# Minibinder design against a Corynebacterium family 2 glycosyltransferase

Target sequence: MALADADVLRKAVPKSHVVELGGDGTNLAAARNLAARTAIERGAETIIFLDADCVASGDLVTHYVRALAEHPGAVVAGPVTYMKEGELRTVRPDPHPARPNPAPGELVLADDYNLFWSLSFALTAETWRRIEREFGGFDTAYAGYGGEDTDFAWQLREHGFELYWVGGAHAFHQWHPVSSPPWEHLDDILANAATFHAKWGQWPMEGWLRAFEEAGAIALIDGTWQAKTLQQP

Starting binder, 79 residues: MELSEEELDEIEKILEKEYKEKVKKGEYNYPGVQVFAVRKKDGFLLVFLPLPKNKGAPINALAFHLNARQAKKDSKIKV

Predicted starting complex, target first:
Amino acid sequence: MALADADVLRKAVPKSHVVELGGDGTNLAAARNLAARTAIERGAETIIFLDADCVASGDLVTHYVRALAEHPGAVVAGPVTYMKEGELRTVRPDPHPARPNPAPGELVLADDYNLFWSLSFALTAETWRRIEREFGGFDTAYAGYGGEDTDFAWQLREHGFELYWVGGAHAFHQWHPVSSPPWEHLDDILANAATFHAKWGQWPMEGWLRAFEEAGAIALIDGTWQAKTLQQP
Amino acid sequence: MELSEEELDEIEKILEKEYKEKVKKGEYNYPGVQVFAVRKKDGFLLVFLPLPKNKGAPINALAFHLNARQAKKDSKIKV
């Protein structure tokens, strides 16, 4: 159970702290905002985020800290390898090719903020405080699945925060069965896409929206993407 | 109070087996965030888990355990 696992973690690493979030549902924006605030309250100077199903490589922390020493006002993101079924520990890195992956110790300034994936990233506490002052952190209007990380990246761009791809800061995403597109998240994706479009005037998650449309599951009606089952009498 | 490396290895084996079983049931992880928080002379791991409405919901602790062992090693990194 979650509490039993927390007790094991506390014994294994006395410096670890487990904070249980309240509430009935998933709000990763709120979780990330609380995580940053908690880290800062406990004296963090660098904050390195991983999703709950991500495992850090042995060099991840070192590469992030060095990148932020070079660019202290930036957000930095390392490569993520999706582990295959049966793989339980870090493996040879094989990250998604759509994203730049510089050599270990090298940095590339991001051009396309849509490639920001909040699975693994880092920033300084000072940069987080500036983010909070300028746009409040992650926007908690994005509940459930999808969009909160794209919105955060667009806010970074809008407010002039640089984003760098960091070579060598490998993380590994645990395998689990997935659908493509993620049918189980259709309603969340539609709601969050509408929130994003109202805020930015542009559609996020276009690949998923297009796939849902091609399958006949959604249509653009009166300027919003709507499920076709919601259109039936 | 601290567990030996042998005890941590045994826990890791148990968590690996549990993870495989949870994945088969669709219960392999819980939405949440981990943070490596780095200070001047050390670091620590923070784990943020949503509380399910009925506190019995299964979670996968394997990623947390592996990262906790990594955080112990990283507590000596220089900043």

The binder's first strand pairs with the target strand running from Glu45 to Leu50. Its first helix lies against target Leu88, Arg89, Gln174 and Trp175, its second helix runs along target Val55 to Val61, and its second strand sits near target Leu21. All structures and binding outcomes here are computed predictions, and none has been measured. Each round mutates the incumbent, meaning the best binder so far.

Round 1. L49V/L51N changes the second strand, where Leu49 grazes target Val19 and Leu21, and Leu51 rests on target Leu21. The variant is predicted to bind about as well as the incumbent, which stays. Val49 packs against target Leu21, Ala31, Leu34 and Ala35, and Asn51 hydrogen-bonds to target Thr26. Losses, including binder Val33's contact with target Phe49, may offset these gains.

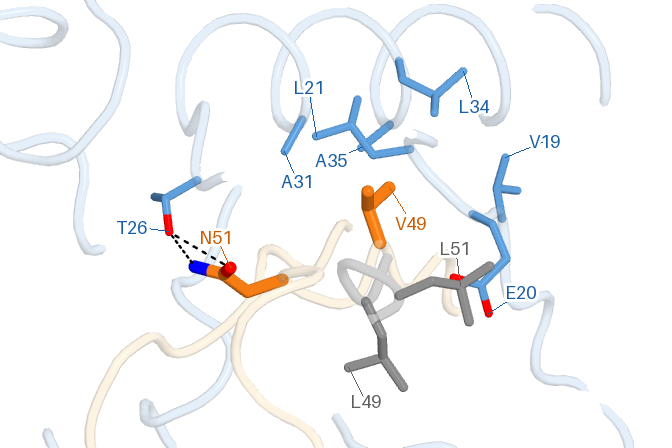
L49V/L51N near target Leu21, Thr26 and Leu34, with old side chains gray, new ones orange and target residues blue. Dashes in these pictures mark polar contacts in a single prediction; only those that persist from model to model count as bonds in the text.

Round 2. F48R/L66A replaces Phe48, which brushes target Val19, and Leu66, which packs on target Val55. The model predicts a loss in affinity, and the pair is dropped. Arg48 pairs its backbone with target Val19 and Leu21 and forms a salt bridge with target Glu20, but Ala66 hardly reaches Val55. Lost hydrophobic packing may outweigh the polar gains.

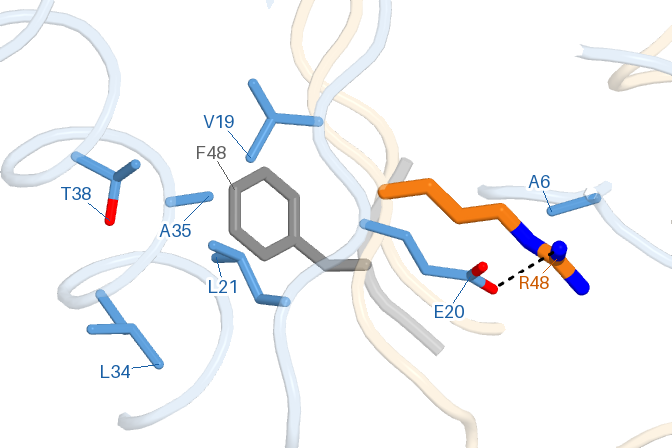
F48R near target Val19, Glu20 and Leu21.

Round 3. K40L alters the end of the first strand, where Lys40 lies against target Glu45. Set against the incumbent, this is a far weaker predicted binder and is discarded. The model cannot place it reliably. Lysine plausibly suits this acidic neighbor better than leucine does, though that contact hardly explains so large an effect.

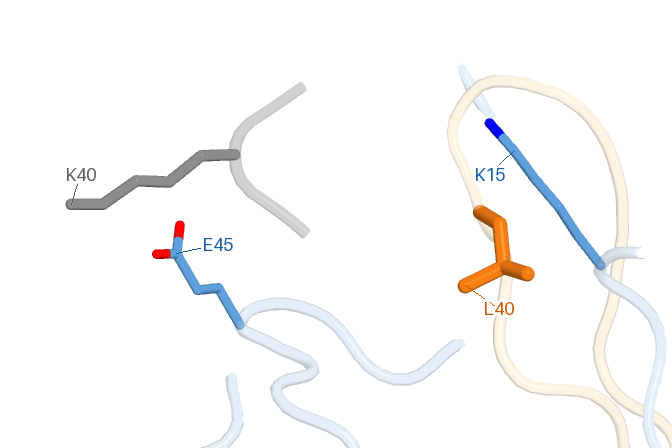
K40L, laid onto the earlier design's pose, near target Lys15 and Glu45.

Round 4. F48E puts an acid in place of Phe48, which only skims target Val19. The variant is expected to bind more avidly and becomes the incumbent. Glu48 makes a backbone hydrogen bond with target His17. Removing a poorly packed ring may help the strand settle, but any benefit from the carboxylate itself is unexplained.

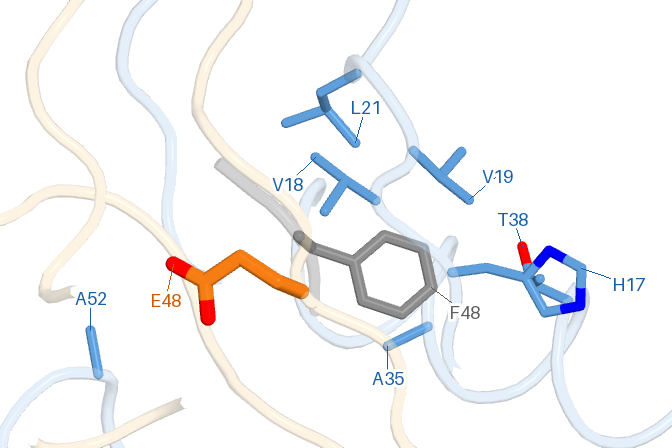
F48E near target His17, Val18 and Val19.

Round 5. Q34F replaces Gln34, which pairs with target Leu50, packs on Leu50 and Ala52, and hydrogen-bonds to the target backbone at Asp51, Ala52 and Cys54. Predicted affinity falls, so Gln34 stays. Phe34 keeps the strand pairing and the Ala52 contact, but a phenyl ring cannot replace the amide's hydrogen bonds, which is the likely cost. Binder Asn60 also loses its bonds to target Ala52 and Gln174.

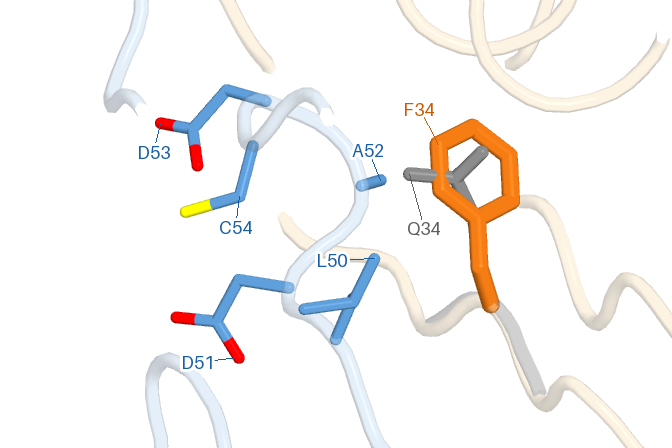
Q34F beside target Leu50, Asp51, Ala52 and Cys54.

Round 6. E16P/F64M changes both helices. Glu16 packs on target Leu88 and forms a salt bridge with Arg89, while Phe64 touches target Leu9. The variant is a far weaker binder in the model and is set aside. The pose shifts, moving Pro16 to target Val8 and Met64 to target Leu50, Ala56, Leu60 and Val61, and binder Tyr19 and Val23 leave target Trp175. Proline may distort the first helix, although either mutation could contribute.

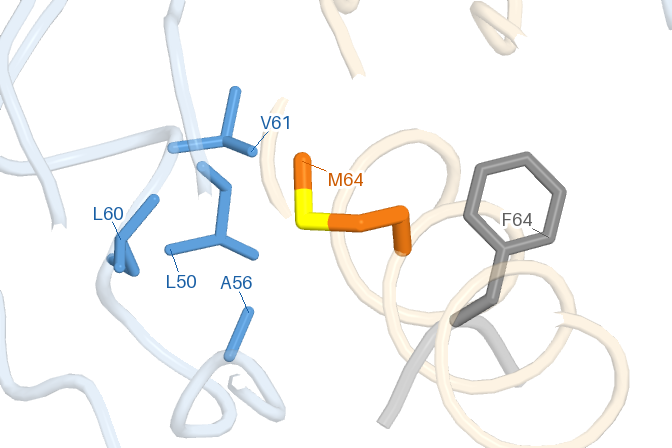
F64M, with the old binder laid onto the new pose, near target Leu50, Ala56, Leu60 and Val61.

Round 7. E18K/G32Y replaces Glu18, barely in reach of target Met1, and Gly32, which grazes target Leu28 and Ala52. The variant is predicted to bind much less avidly and is not kept. Lys18 finds no lasting partner. Tyr32 packs and pairs with target Ala52, but binder Gln34 loses its bond to target Cys54. A bulky ring may disturb the turn into the first strand, though the charge reversal is not tested separately.

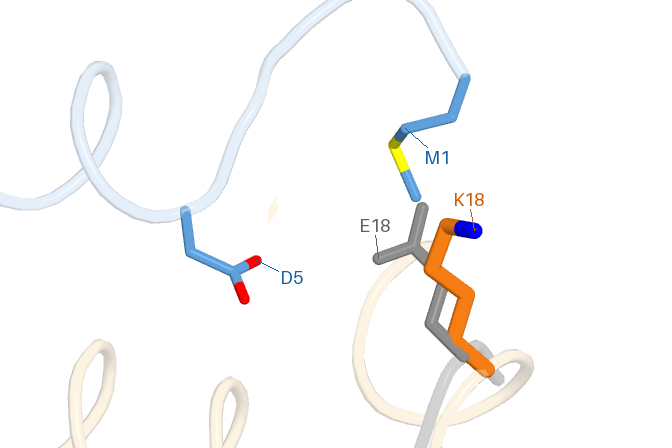
E18K near target Met1 and Asp5.

Round 8. L46Y/E48G changes second-strand residues that both make backbone bonds with target His17. The computed result is a loss in affinity, and the incumbent stands. Tyr46 keeps its bond and packs on target Ser16, while Gly48 pairs with target Val19 instead. Binder Asn60 again loses its bonds to target Ala52 and Gln174. Glycine's flexibility may loosen the strand, but the tyrosine could also be responsible.

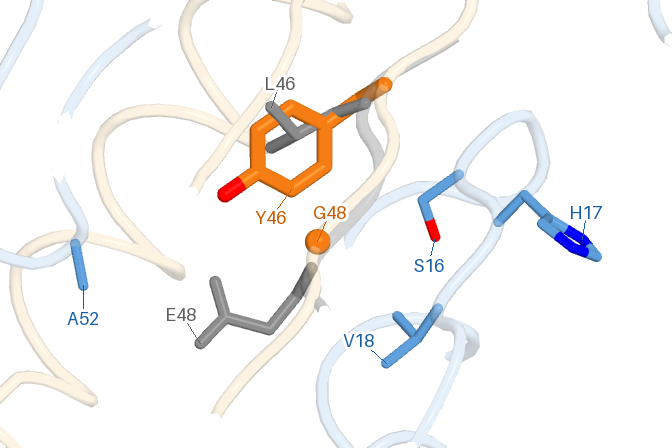
L46Y/E48G near target Ser16, His17 and Val18.

Round 9. F64Q/A68K alters the second helix, where Phe64 packs on target Leu9 and Ala68 on target Val13. The variant is a far weaker predicted binder and is dropped. No dependable pose emerges. Polar side chains probably suit this hydrophobic patch poorly.

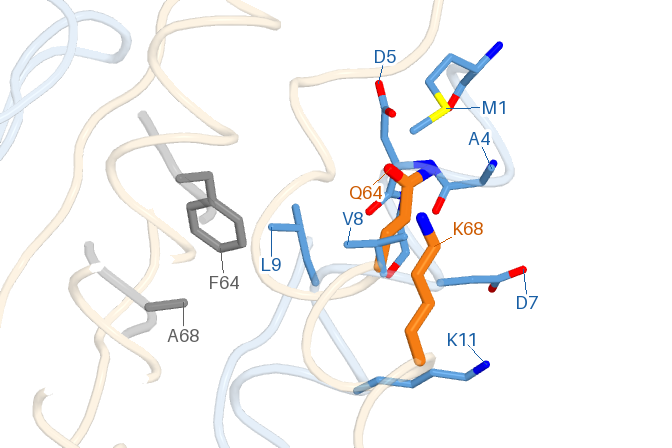
F64Q/A68K, laid onto the earlier design's pose, near target Val8, Leu9 and Lys11.

Round 10. P50F/N54Q replaces Pro50, which lightly touches target Val19 and Leu21, and Asn54, which has no steady target partner. The variant is predicted to bind much more avidly and becomes the incumbent. Phe50 packs against target His17, Thr38, Ala39 and Arg42, and Gln54 hydrogen-bonds to the backbone of target Gly25. The ring likely fills space between the target's strand and helix, and replacing proline frees a backbone NH. The longer amide adds reach, and the two effects cannot be separated.

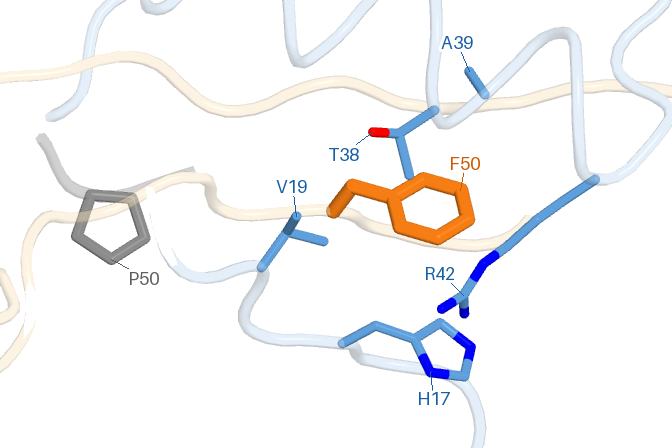
P50F, with the old binder laid onto the new pose, near target His17, Thr38, Ala39 and Arg42.

Round 11. A68Y enlarges Ala68, which rests on target Val13. Affinity is expected to drop, so alanine stays. Tyr68 still touches Val13, but binder Leu46 and Leu49 lose contacts with target Lys15 and Ser16. The ring may crowd this target loop and displace the binder's second strand.

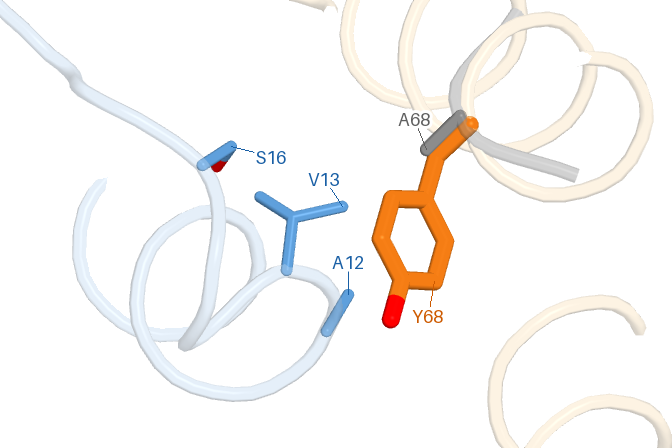
A68Y near target Ala12, Val13 and Ser16.

Round 12. L3M/P52V changes Leu3, now against target Ala12, and Pro52, against target Ala35. The variant is a stronger predicted binder and takes over as incumbent. Met3 touches target Lys11, and Val52 packs on target Ala31, Leu34 and Ala35. Valine favors strand geometry and suits this nonpolar helix face, a plausible source of the gain, though Met3 may share in it.

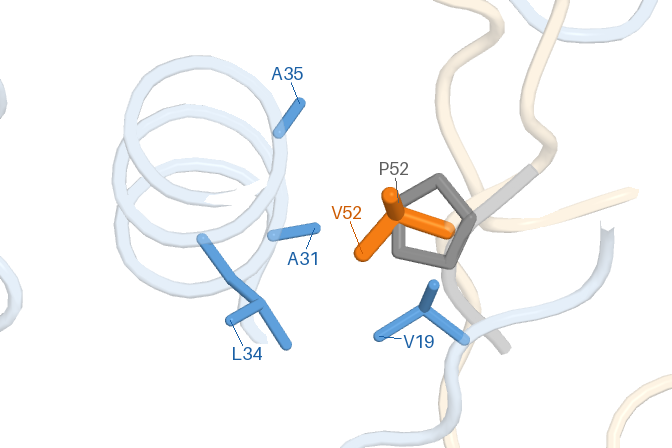
P52V near target Ala31, Leu34 and Ala35.

Round 13. E16D/V47A shortens Glu16, which contacts target Leu88 and Arg89, and Val47, which grazes target Val61. The variant is expected to bind about as well as the incumbent, which remains. Asp16 preserves both the packing and the salt bridge, while Ala47 has no steady contact. Little appears to depend on the length of either side chain.

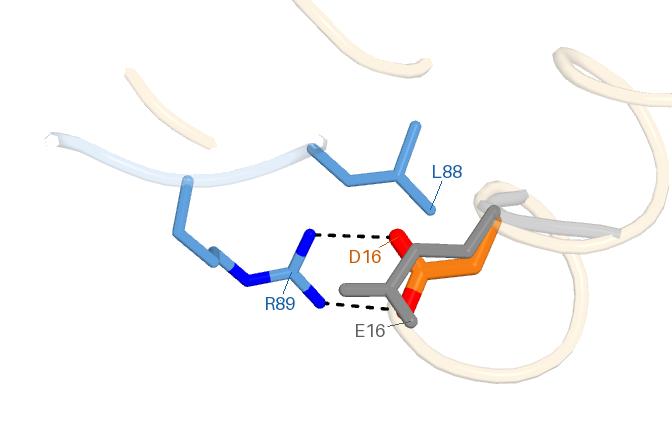
E16D beside target Leu88 and Arg89.

Round 14. Y28D/K53Y replaces Tyr28, packed on target His176 and Pro177, and Lys53, which pairs with target Val19 and Leu21 and forms a salt bridge with Glu20. The model predicts parity in affinity, and neither is adopted. Asp28 hydrogen-bonds to target His176 but sits near the like charge of Glu184. Tyr53 keeps the backbone pairing, packs along target Val18 to Glu20 and hydrogen-bonds to Glu20. Gains and losses may cancel.

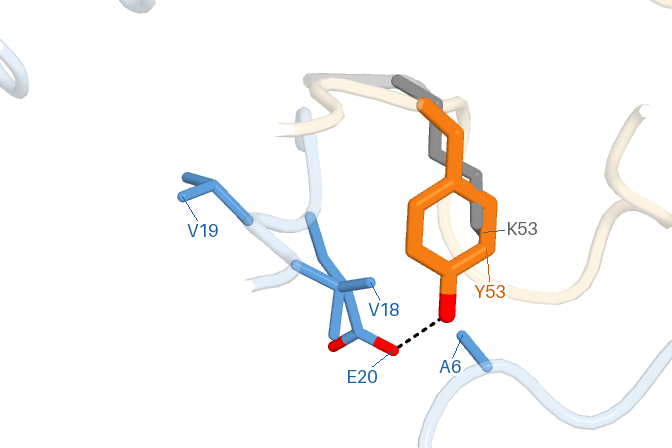
K53Y near target Val18, Val19 and Glu20.

Round 15. Y19L replaces Tyr19, which packs on target Leu88 and Gln174 and hydrogen-bonds to the backbone of Trp175. The variant is an equivalent binder in the model, and the incumbent is unchanged. Leu19 retains only the Leu88 contact, suggesting that hydrophobic cover there is enough and the hydroxyl is dispensable.

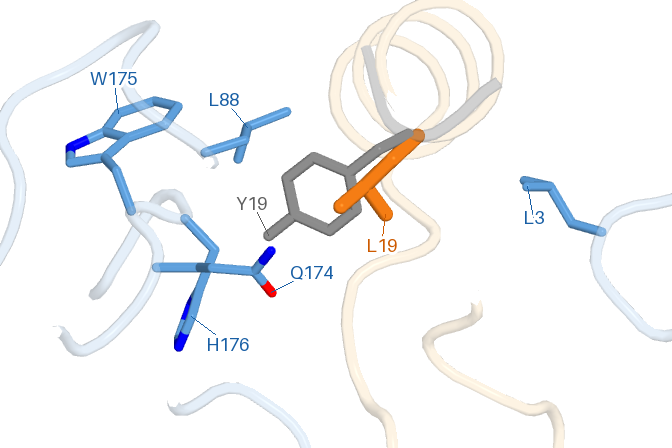
Y19L near target Leu88, Gln174 and Trp175.

Round 16. E16V/L62H changes Glu16, the partner of target Leu88 and Arg89, and Leu62, which brushes target Leu88 and Gln174. The variant is predicted to bind about as well as the incumbent and is not carried forward. Val16 keeps the Leu88 packing without the salt bridge, and His62 hydrogen-bonds to target Gln174. Either the bridge matters little or the new bond compensates.

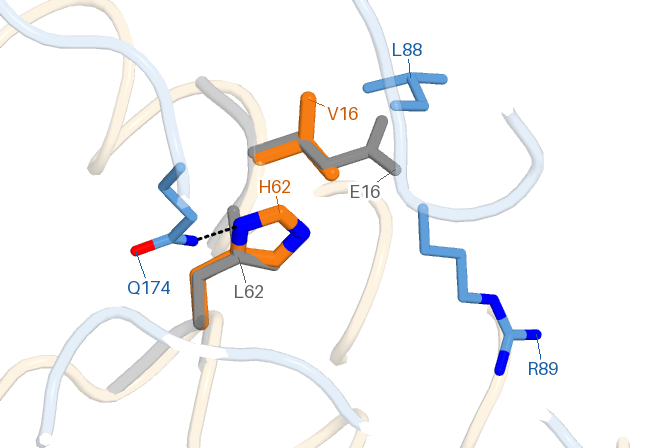
L62H/E16V near target Leu88, Arg89 and Gln174.

The best design is that of round 12, carrying L3M/F48E/P50F/P52V/N54Q. It is predicted to bind far better than the start, with a confidently modelled interface.

Final binder: MEMSEEELDEIEKILEKEYKEKVKKGEYNYPGVQVFAVRKKDGFLLVELFLVKQKGAPINALAFHLNARQAKKDSKIKV

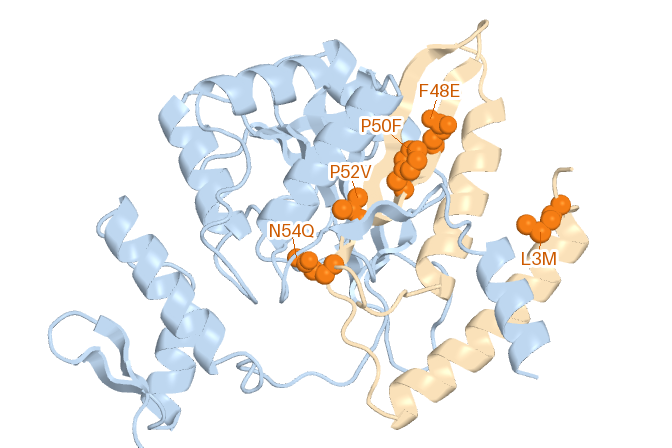
The final complex, with the target pale blue, the binder pale orange and side chains that differ from the start as orange spheres.

The predictions favor a binder that pairs with the target along two strands. Binder residues 32 to 40 follow the target from Ala52 back to Glu45, with Val33, Val35 and Phe36 supplying hydrophobic packing. This strand does best with glutamine at 34, bonding to the target backbone, and lysine at 40, beside target Glu45.

The binder's second strand pairs with target His17, Val19 and Leu21. The favored combination has glutamate at 48, an aromatic ring at 50 against target Thr38 and Arg42, a small branched hydrophobe at 52 against target Leu34, and a long amide at 54 reaching target Gly25. Both of this strand's original prolines are gone, each replaced alongside another mutation.

On the binder's helices, the predictions favor keeping Phe64, Leu66 and a small residue at 68, while positions 16 and 19 accept several side chains that still cover target Leu88. They disfavor leucine at binder position 40, phenylalanine at 34 and tyrosine at 68. On evidence from paired mutations only, they also caution against proline at 16, bulk at 32, glycine at 48 and polar residues at 64 and 68.